Mutating a minibinder against a Campylobacterota nucleotidyltransferase

The target was a nucleotidyltransferase from Campylobacterota.

Target sequence: MALEKKISDFQNALERLNEAFVKTKEHQNEEEYSFFRDSTIQRFEFTLEIAWKSIKTFLLEQDGIECRSPKACMRDFFSTGYIDEVGIGELLAMIDDRNLATHTYHEALADEIFEHISVYLVILQNIYNTIHTIATSDK

Starting binder sequence: NDEELEILKIIKEIVRKLIYSNRKIFDFLTKLSKKAKDEETKEILKKIMLAKVDIQFFLLDLQEEVFKEIEEAEEE

This is the structural model for those sequences.
Amino acid sequence: MALEKKISDFQNALERLNEAFVKTKEHQNEEEYSFFRDSTIQRFEFTLEIAWKSIKTFLLEQDGIECRSPKACMRDFFSTGYIDEVGIGELLAMIDDRNLATHTYHEALADEIFEHISVYLVILQNIYNTIHTIATSDK
Amino acid sequence: NDEELEILKIIKEIVRKLIYSNRKIFDFLTKLSKKAKDEETKEILKKIMLAKVDIQFFLLDLQEEVFKEIEEAEEE
């Protein structure tokens, strides 16, 4: 119910983020590049928001663990063993990039965040796959 | 006071540098982890990476604490 909707929203967010990322790469040498890049970063921020809320719902339903912030939910996801040290390291980098984008957004920062999106997509996809697999295995 | 606020702002910049540095070291460790073939080497890298994860959690929490202290000092 609630988790199924979160899983669906997470999948849709990942698809839209990937579409924007790919389109931005295709237009890297064009005048409109910064619009595509900024759109990709906005979709990344949205996808990260959906991801930690999906983790929150998943941990509550699966393990009875309640977490109340992105960092707390990611810490609990790691502590419970659903993500390894590489994955949690990248999640922490995502939080830092999102927070910096909120406070000090400028061209150099936007380019740096964009360069990280390919790795972030892999990690976010793995989180989705973990949640989806476990949720569908528990009939 | 103004002197205490200036110290807090310096601490804020130090914490930002530590967060950035820790992330760069972690990224490098990730690359080394992919190249390592010996199990003992992999285990050493894993221990360092876990320590860096713990450090990053601490640094991000510390950054929030420092921001709060600066905000309180500026309201006085």
């Amino acid at each position: 119910m609630a988790l199924e909707k979160k899983i669906s929203d997470f999948q849709n967010a990942l698809e839209r983020l990937n579409e924007a990322f790919v389109k931005t790469k295709e237009h890297q040498n064009e005048e409109e590049y910064s619009f595509f890049r900024d759109s990709t970063i906005q979709r990344f921020e949205f996808t990260l928001e959906i991801a930690w809320k999906s983790i929150k719902t998943f941990l509550l339903e699966q393990d009875g663990i309640e977490c109340r912030s992105p960092k707390a939910c990611m810490r609990d996801f790691f502590s419970t063993g659903y993500i390894d040290e590489v994955g949690i390291g990248e999640l922490l980098a995502m939080i830092d990039d999102r927070n910096l984008a909120t406070h000090t957004y400028h061209e150099a920062l936007a380019d740096e965040i964009f360069e990280h999106i390919s790795v972030y997509l892999v990690i976010l996809q793995n989180i989705y796959n973990t949640i989806h697999t476990i949720a569908t295995s528990d009939k | 006071n103004d002197e205490e606020l200036e110290i807090l702002k310096i601490i804020k910049e130090i914490v930002r540098k530590l967060i950035y540095s820790n992330r760069k070291i972690f990224d490098f460790l990730t690359k080394l982890s992919k190249k390592a073939k010996d199990e003992e080497t992999k285990e050493i890298l894993k221990k360092i990476m876990l320590a860096k994860v713990d450090i990053q959690f601490f640094l991000l929490d510390l950054q929030e604490e420092v921001f709060k202290e600066i905000e309180e000092a500026e309201e006085e």

The structures and binding effects described here, however plausible, were computed and not measured.

The first mutant changed binder isoleucine 19 to glutamate and, compared with the parent sequence, was predicted to have greatly reduced affinity. Ile19, on helix 1, had only grazed the target's Asp96, and the mutant could not be placed reliably on the target. A carboxylate near that aspartate may have been repelled.

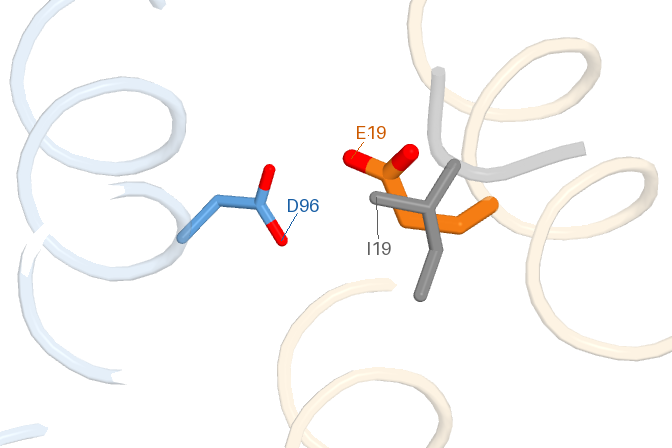
Isoleucine 19 to glutamate near target Asp96, with the old side chain gray, the new one orange and target residues blue. Throughout, dashed lines are the polar contacts of just the one model drawn; only those that persist from model to model count as bonds in the text.

The binder bearing leucine 60 to glutamine, on helix 2, performed like the parent sequence in the predictions. Leu60 had rested against the target's Leu92. Glutamine instead lay against target Lys71 and Ile95 and hydrogen-bonded to Asp96 and the Leu92 backbone. Among other shifts, binder Arg16 lost its salt bridge to Asp96. Gains and losses apparently balanced, and leucine was kept.

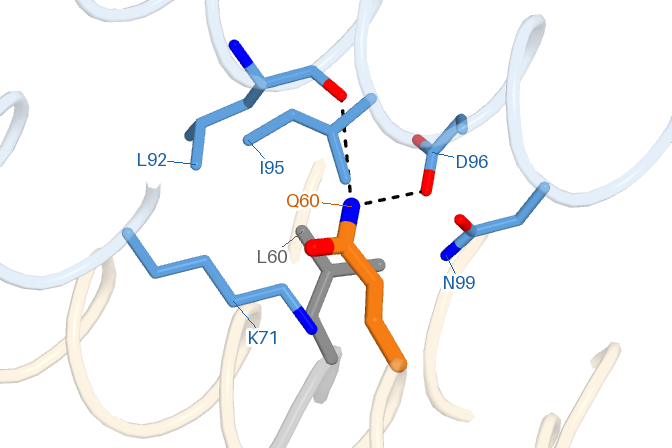
Leucine 60 to glutamine, with target Lys71, Leu92, Ile95, Asp96 and Asn99.

Mutating leucine 60 to tryptophan lowered predicted binding. No dependable bound structure emerged, so the contacts offered no explanation, though the large, rigid indole may have been hard to fit where leucine had met target Leu92.

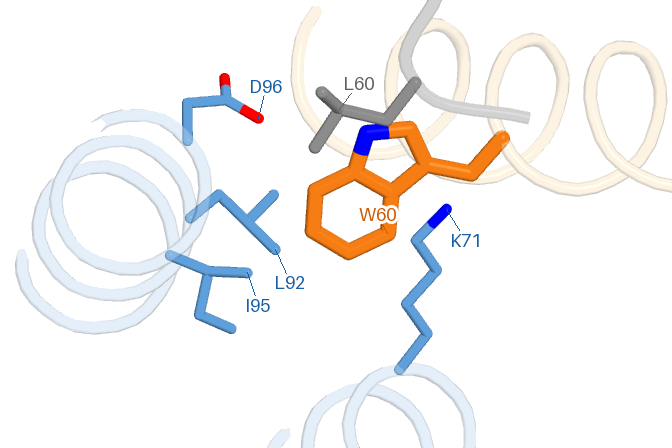
Leucine 60 to tryptophan, with target Lys71, Leu92, Ile95 and Asp96.

Arginine 23 to valine, compared with the parent sequence, was predicted to reduce affinity sharply. From helix 1, Arg23 had lain against the target's Ala93 and His116, formed a salt bridge with Asp97, and hydrogen-bonded to His116 and Tyr120. The mutant's placement was uncertain, but valine has neither the reach nor the polar groups for those bonds.

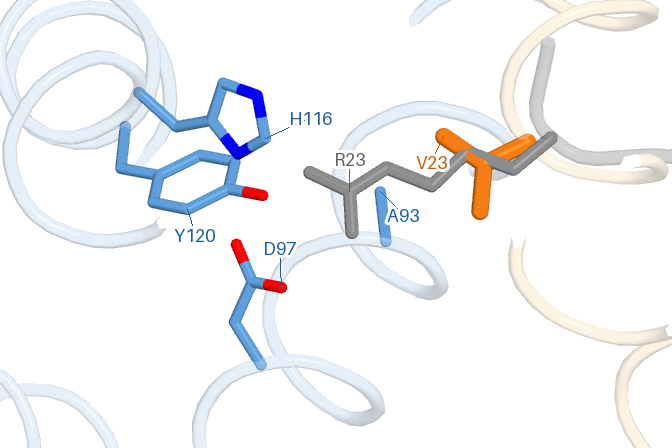
Arginine 23 to valine, with target Ala93, Asp97, His116 and Tyr120.

The binder bearing leucine 60 to tyrosine was predicted to underperform the parent sequence. Tyrosine kept the contact with target Leu92, added contacts with Lys71 and Asp96, and hydrogen-bonded to Asp96, while binder Arg16 lost its salt bridge to that residue. The glutamine mutant had lost the same bridge without a net penalty, so ring bulk may also have mattered. Extra contacts did not guarantee a better design.

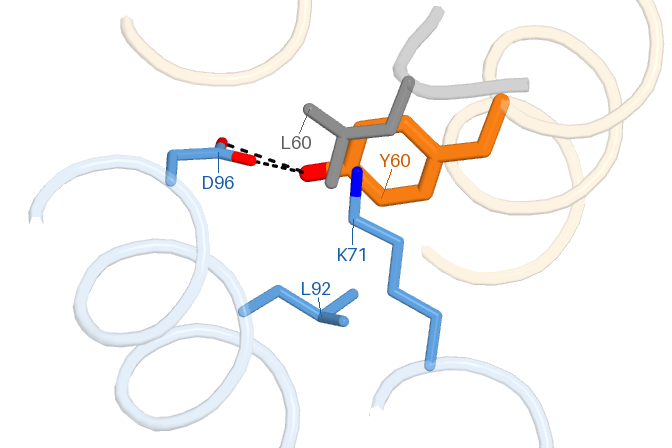
Leucine 60 to tyrosine, with target Lys71, Leu92 and Asp96.

Changing isoleucine 19 to arginine lowered computed binding. A positive charge near target Asp96 might have looked attractive, but the model found no convincing arrangement for the complex. Since both charges had fared poorly, repulsion could not be the whole story. Isoleucine's hydrophobic side chain may have helped support the binder's own fold.

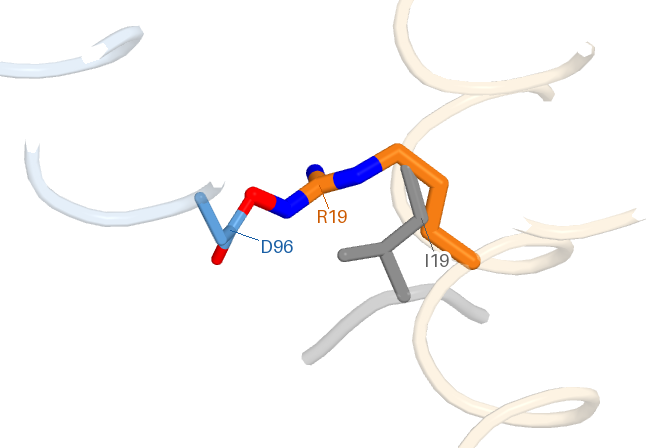
Isoleucine 19 to arginine, with target Asp96.

Arginine 23 to leucine was predicted to reduce affinity relative to the parent sequence. Leucine settled against target Leu92, giving up arginine's links to Ala93, Asp97, His116 and Tyr120. Binder Lys46 and Leu50 picked up contacts elsewhere, while binder Val53 left target Ile88. Hydrophobic contact seemed a poor substitute for the polar network.

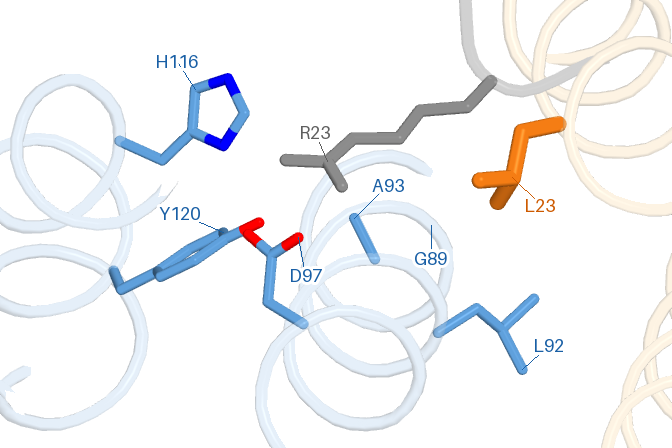
Arginine 23 to leucine, with target Gly89, Leu92, Ala93, Asp97, His116 and Tyr120.

The binder bearing glutamate 64 to histidine underperformed the parent sequence in the modelling. Glu64, on helix 2, had made only glancing contact with target Lys71, and the mutant's binding mode was unresolved. Opposite charges attract even without close contact, so removing the carboxylate may have cost more than the structure suggested.

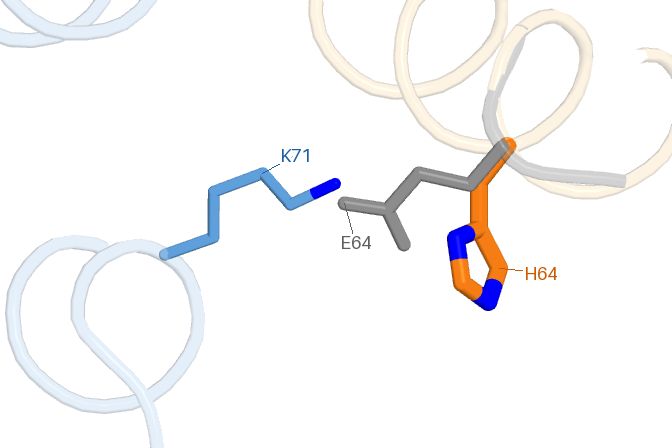
Glutamate 64 to histidine, with target Lys71 and the mutant laid onto the earlier design's pose.

Mutating leucine 60 to aspartate lowered predicted binding and left the complex without a trustworthy structure. Aspartate is short and charged, a poor partner for target Leu92, and it may also have been repelled by nearby target Asp96.

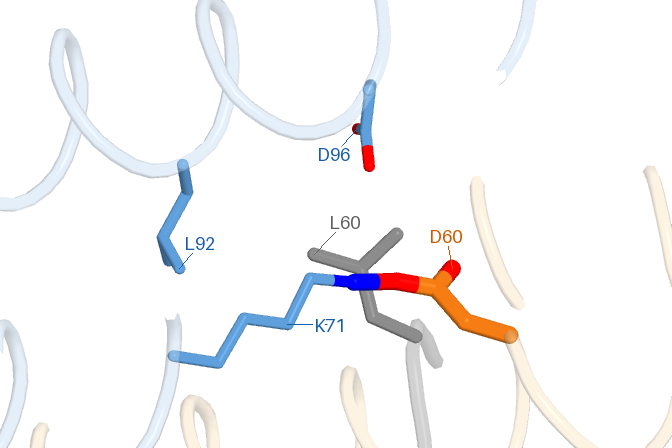
Leucine 60 to aspartate, with target Lys71, Leu92 and Asp96.

Arginine 23 to isoleucine, compared with the parent sequence, was expected to reduce affinity greatly. As with valine, no reliable placement was found. All the hydrophobic replacements lacked arginine's ability to bond with target Asp97, His116 and Tyr120. Valine and isoleucine also branch at the beta carbon, which helices tolerate poorly, perhaps explaining why they fared worse than leucine.

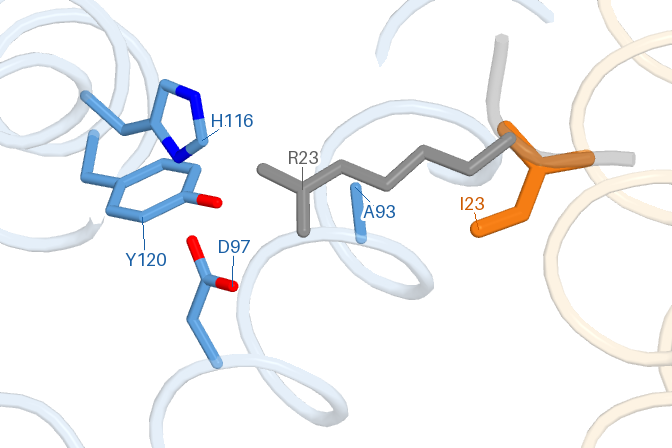
Arginine 23 to isoleucine, with target Ala93, Asp97, His116 and Tyr120.

The binder bearing leucine 60 to threonine was predicted to fall short of the parent sequence. Threonine hydrogen-bonded to target Lys71 but no longer reached Leu92. Binder Ser33 and Lys46 gained contacts, whereas binder Arg16 and Val53 lost theirs with target Asp96 and Ile88, respectively. The side chain was probably too short to fill leucine's place.

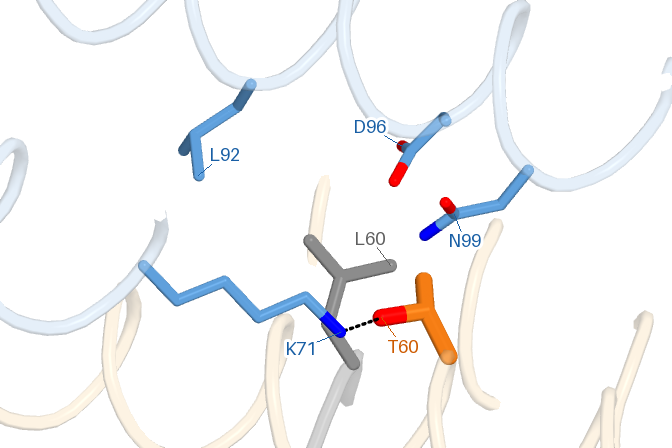
Leucine 60 to threonine, with target Lys71, Leu92, Asp96 and Asn99.

Changing leucine 60 to valine lowered computed binding steeply. With no credible bound structure, the size of the drop went unexplained, but hydrophobicity alone was evidently insufficient. Leucine and glutamine, the residues that did best here, both suit helices and offer moderate reach toward target Leu92 without a bulky ring.

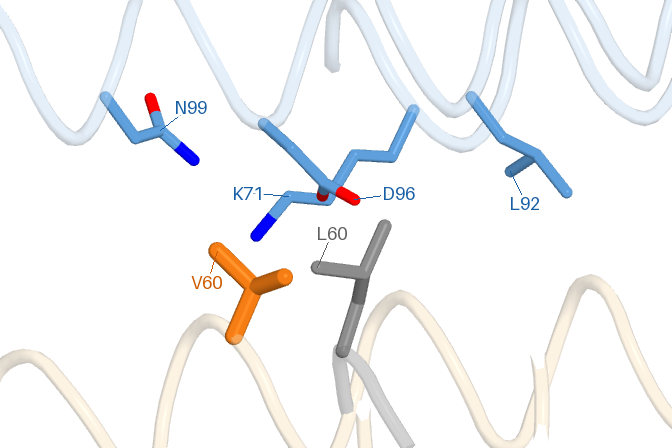
Leucine 60 to valine, with target Lys71, Leu92, Asp96 and Asn99.

Glutamate 64 to alanine was predicted to weaken affinity compared with the parent sequence. The model again could not settle on a complex. Alanine is small and favors helices, so the result pointed toward loss of the negative charge near target Lys71 as the problem it shared with histidine.

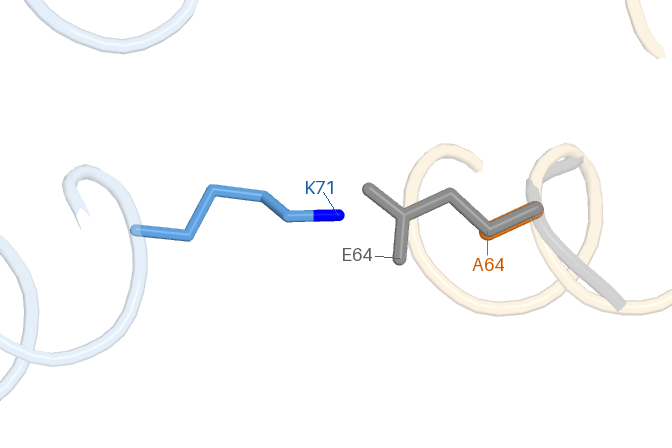
Glutamate 64 to alanine, with target Lys71 and the mutant laid onto the earlier design's pose.

The binder bearing threonine 30 to valine outperformed the parent sequence in the predictions. Thr30, on helix 1, had brushed target Val86. Valine lightly touched both Glu85 and Val86, while binder Arg23 lost contact with target Ala93. These small changes did not clearly explain the gain, although replacing a hydroxyl with a methyl group plausibly suited the nonpolar Val86. This mutant became the parent sequence.

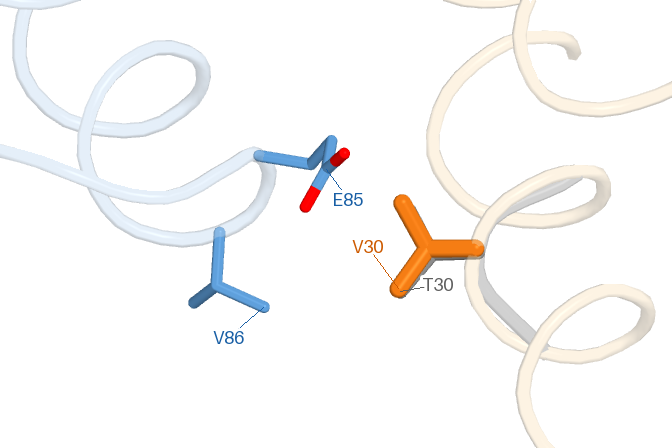
Threonine 30 to valine, with target Glu85 and Val86 and the old binder laid onto the new pose.

Mutating glutamate 64 to lysine lowered predicted binding severely. In the new parent sequence, Glu64 had hydrogen-bonded to target Asn99 and His103. Lysine still touched Asn99 but lost those bonds and brought a positive charge close to target Lys71. Among other shifts, binder Arg16 lost its hold on target Asp96 and Leu100. Reversing the charge appeared costlier than removing it had been, consistent with a preference for an acid here.

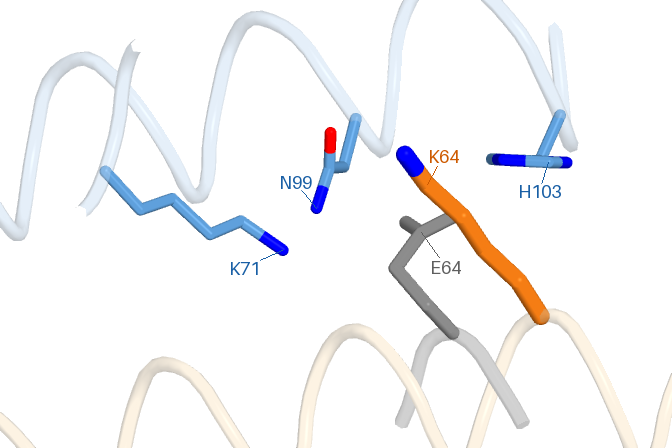
Glutamate 64 to lysine, with target Lys71, Asn99 and His103.

Aspartate 27 to arginine, compared with the parent sequence, was predicted to enhance affinity greatly. Asp27, on helix 1, had made no consistent target contact in the parent sequence, and in the starting design it had sat near the like-charged target Glu90. Arginine formed a salt bridge with Glu90 and a hydrogen bond to His116.

The binder also shifted on the target. Its Arg23 regained Ala93 and added a salt bridge to Asp96, while some contacts were lost, including the bridge between binder Asp54 and target Arg75. Presenting a long, positive side chain to this acidic patch probably drove the gain. The mutant, now carrying Val30 and Arg27, became the parent sequence.

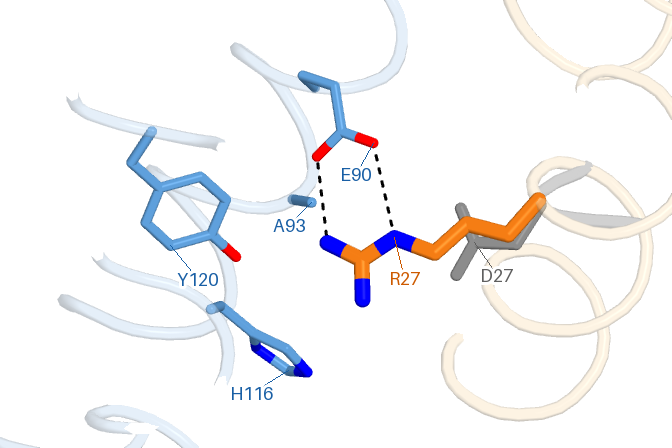
Aspartate 27 to arginine, with target Glu90, Ala93, His116 and Tyr120 and the old binder laid onto the new pose.

The binder bearing phenylalanine 67 to tyrosine was predicted to perform like the parent sequence. Phe67, on helix 2, had only skimmed target His103, and tyrosine found no lasting partner. Binder Arg27 gained a hydrogen bond to target Tyr120 without evident benefit. The position seemed peripheral, and phenylalanine stayed.

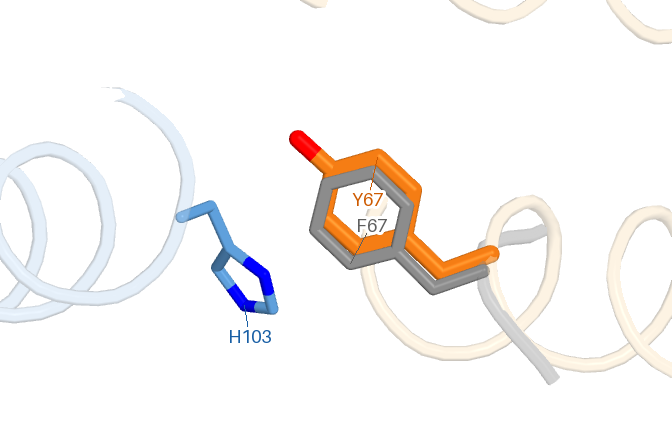
Phenylalanine 67 to tyrosine, with target His103.

Changing isoleucine 55 to threonine kept computed binding steady. Neither side chain at this helix 2 position consistently touched the target, which probably explained why the added polarity mattered so little. The mutation was not carried forward.

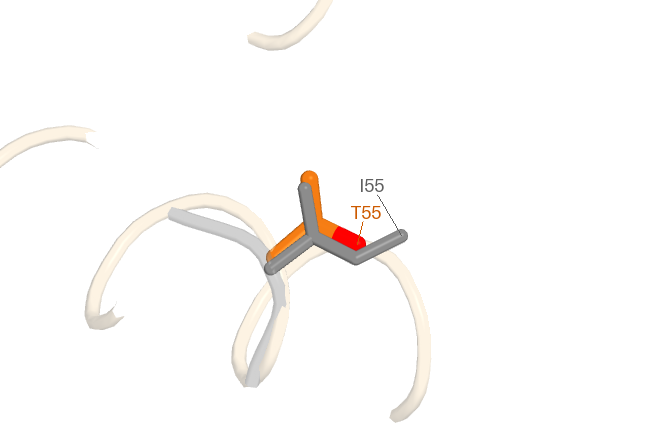
Isoleucine 55 to threonine, with no target residue close enough to be drawn.

Glutamine 63 to arginine was predicted to reduce affinity relative to the parent sequence. Gln63, on helix 2, had lightly touched target Asp96 and Asn99. Arginine formed a salt bridge with Asp96, but binder Arg16 lost its own bridge to that residue and its contact with target Leu100, and binder Arg23 no longer lay against Asp96. Gains by binder Arg27 and Asp61 did not compensate. The new arginine seemingly competed for an aspartate that was already engaged, and glutamine was kept.

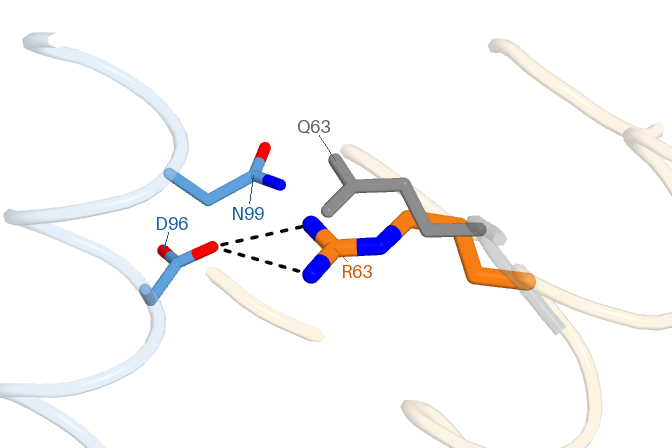
Glutamine 63 to arginine, with target Asp96 and Asn99.

The best design overall combined threonine 30 to valine with aspartate 27 to arginine. It was predicted to bind far better than the starting design, and its interface was modelled with confidence.

Final binder sequence: NDEELEILKIIKEIVRKLIYSNRKIFRFLVKLSKKAKDEETKEILKKIMLAKVDIQFFLLDLQEEVFKEIEEAEEE

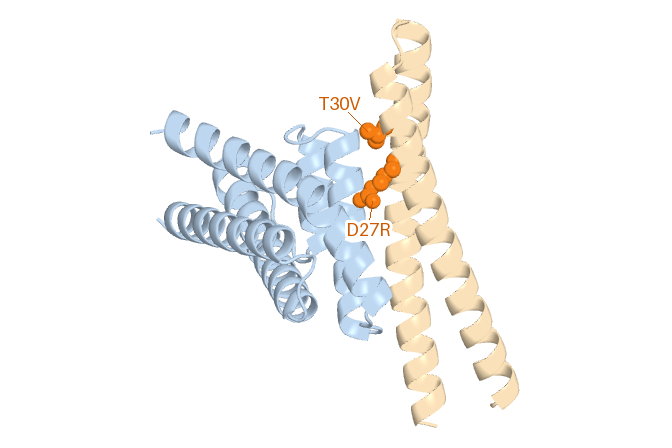
The final complex, with the target pale blue, the binder pale orange and side chains that differ from the start as orange spheres.

The predictions favored a binder with long, positive side chains on helix 1 facing the target's acidic residues. Binder Arg16 paired with Asp96, Arg23 with Asp96 and Asp97, and Arg27 with Glu90, while Arg23 also hydrogen-bonded to target His116 and Tyr120, and Arg27 to His116. On helix 2 the charges ran the other way, with binder Asp61 and Glu64 both forming salt bridges to target Lys71.

Nonpolar contacts completed the modelled interface. Binder Phe26 and Val30 covered target Val86, while binder Leu50, Val53, Phe57 and Leu60 lay along target Phe78, Ile88 and Leu92. Of these, only positions 30 and 60 were mutated: valine was preferred to threonine at 30, and 60 suited leucine or the similarly sized glutamine.

The predictions argued against a charge at binder position 19, a hydrophobic replacement at 23, short side chains or large rings at 60, and loss or reversal of the negative charge at 64. They favored giving an unpaired target charge a partner, as Arg27 did for Glu90, over crowding one already engaged, as Arg63 did at Asp96.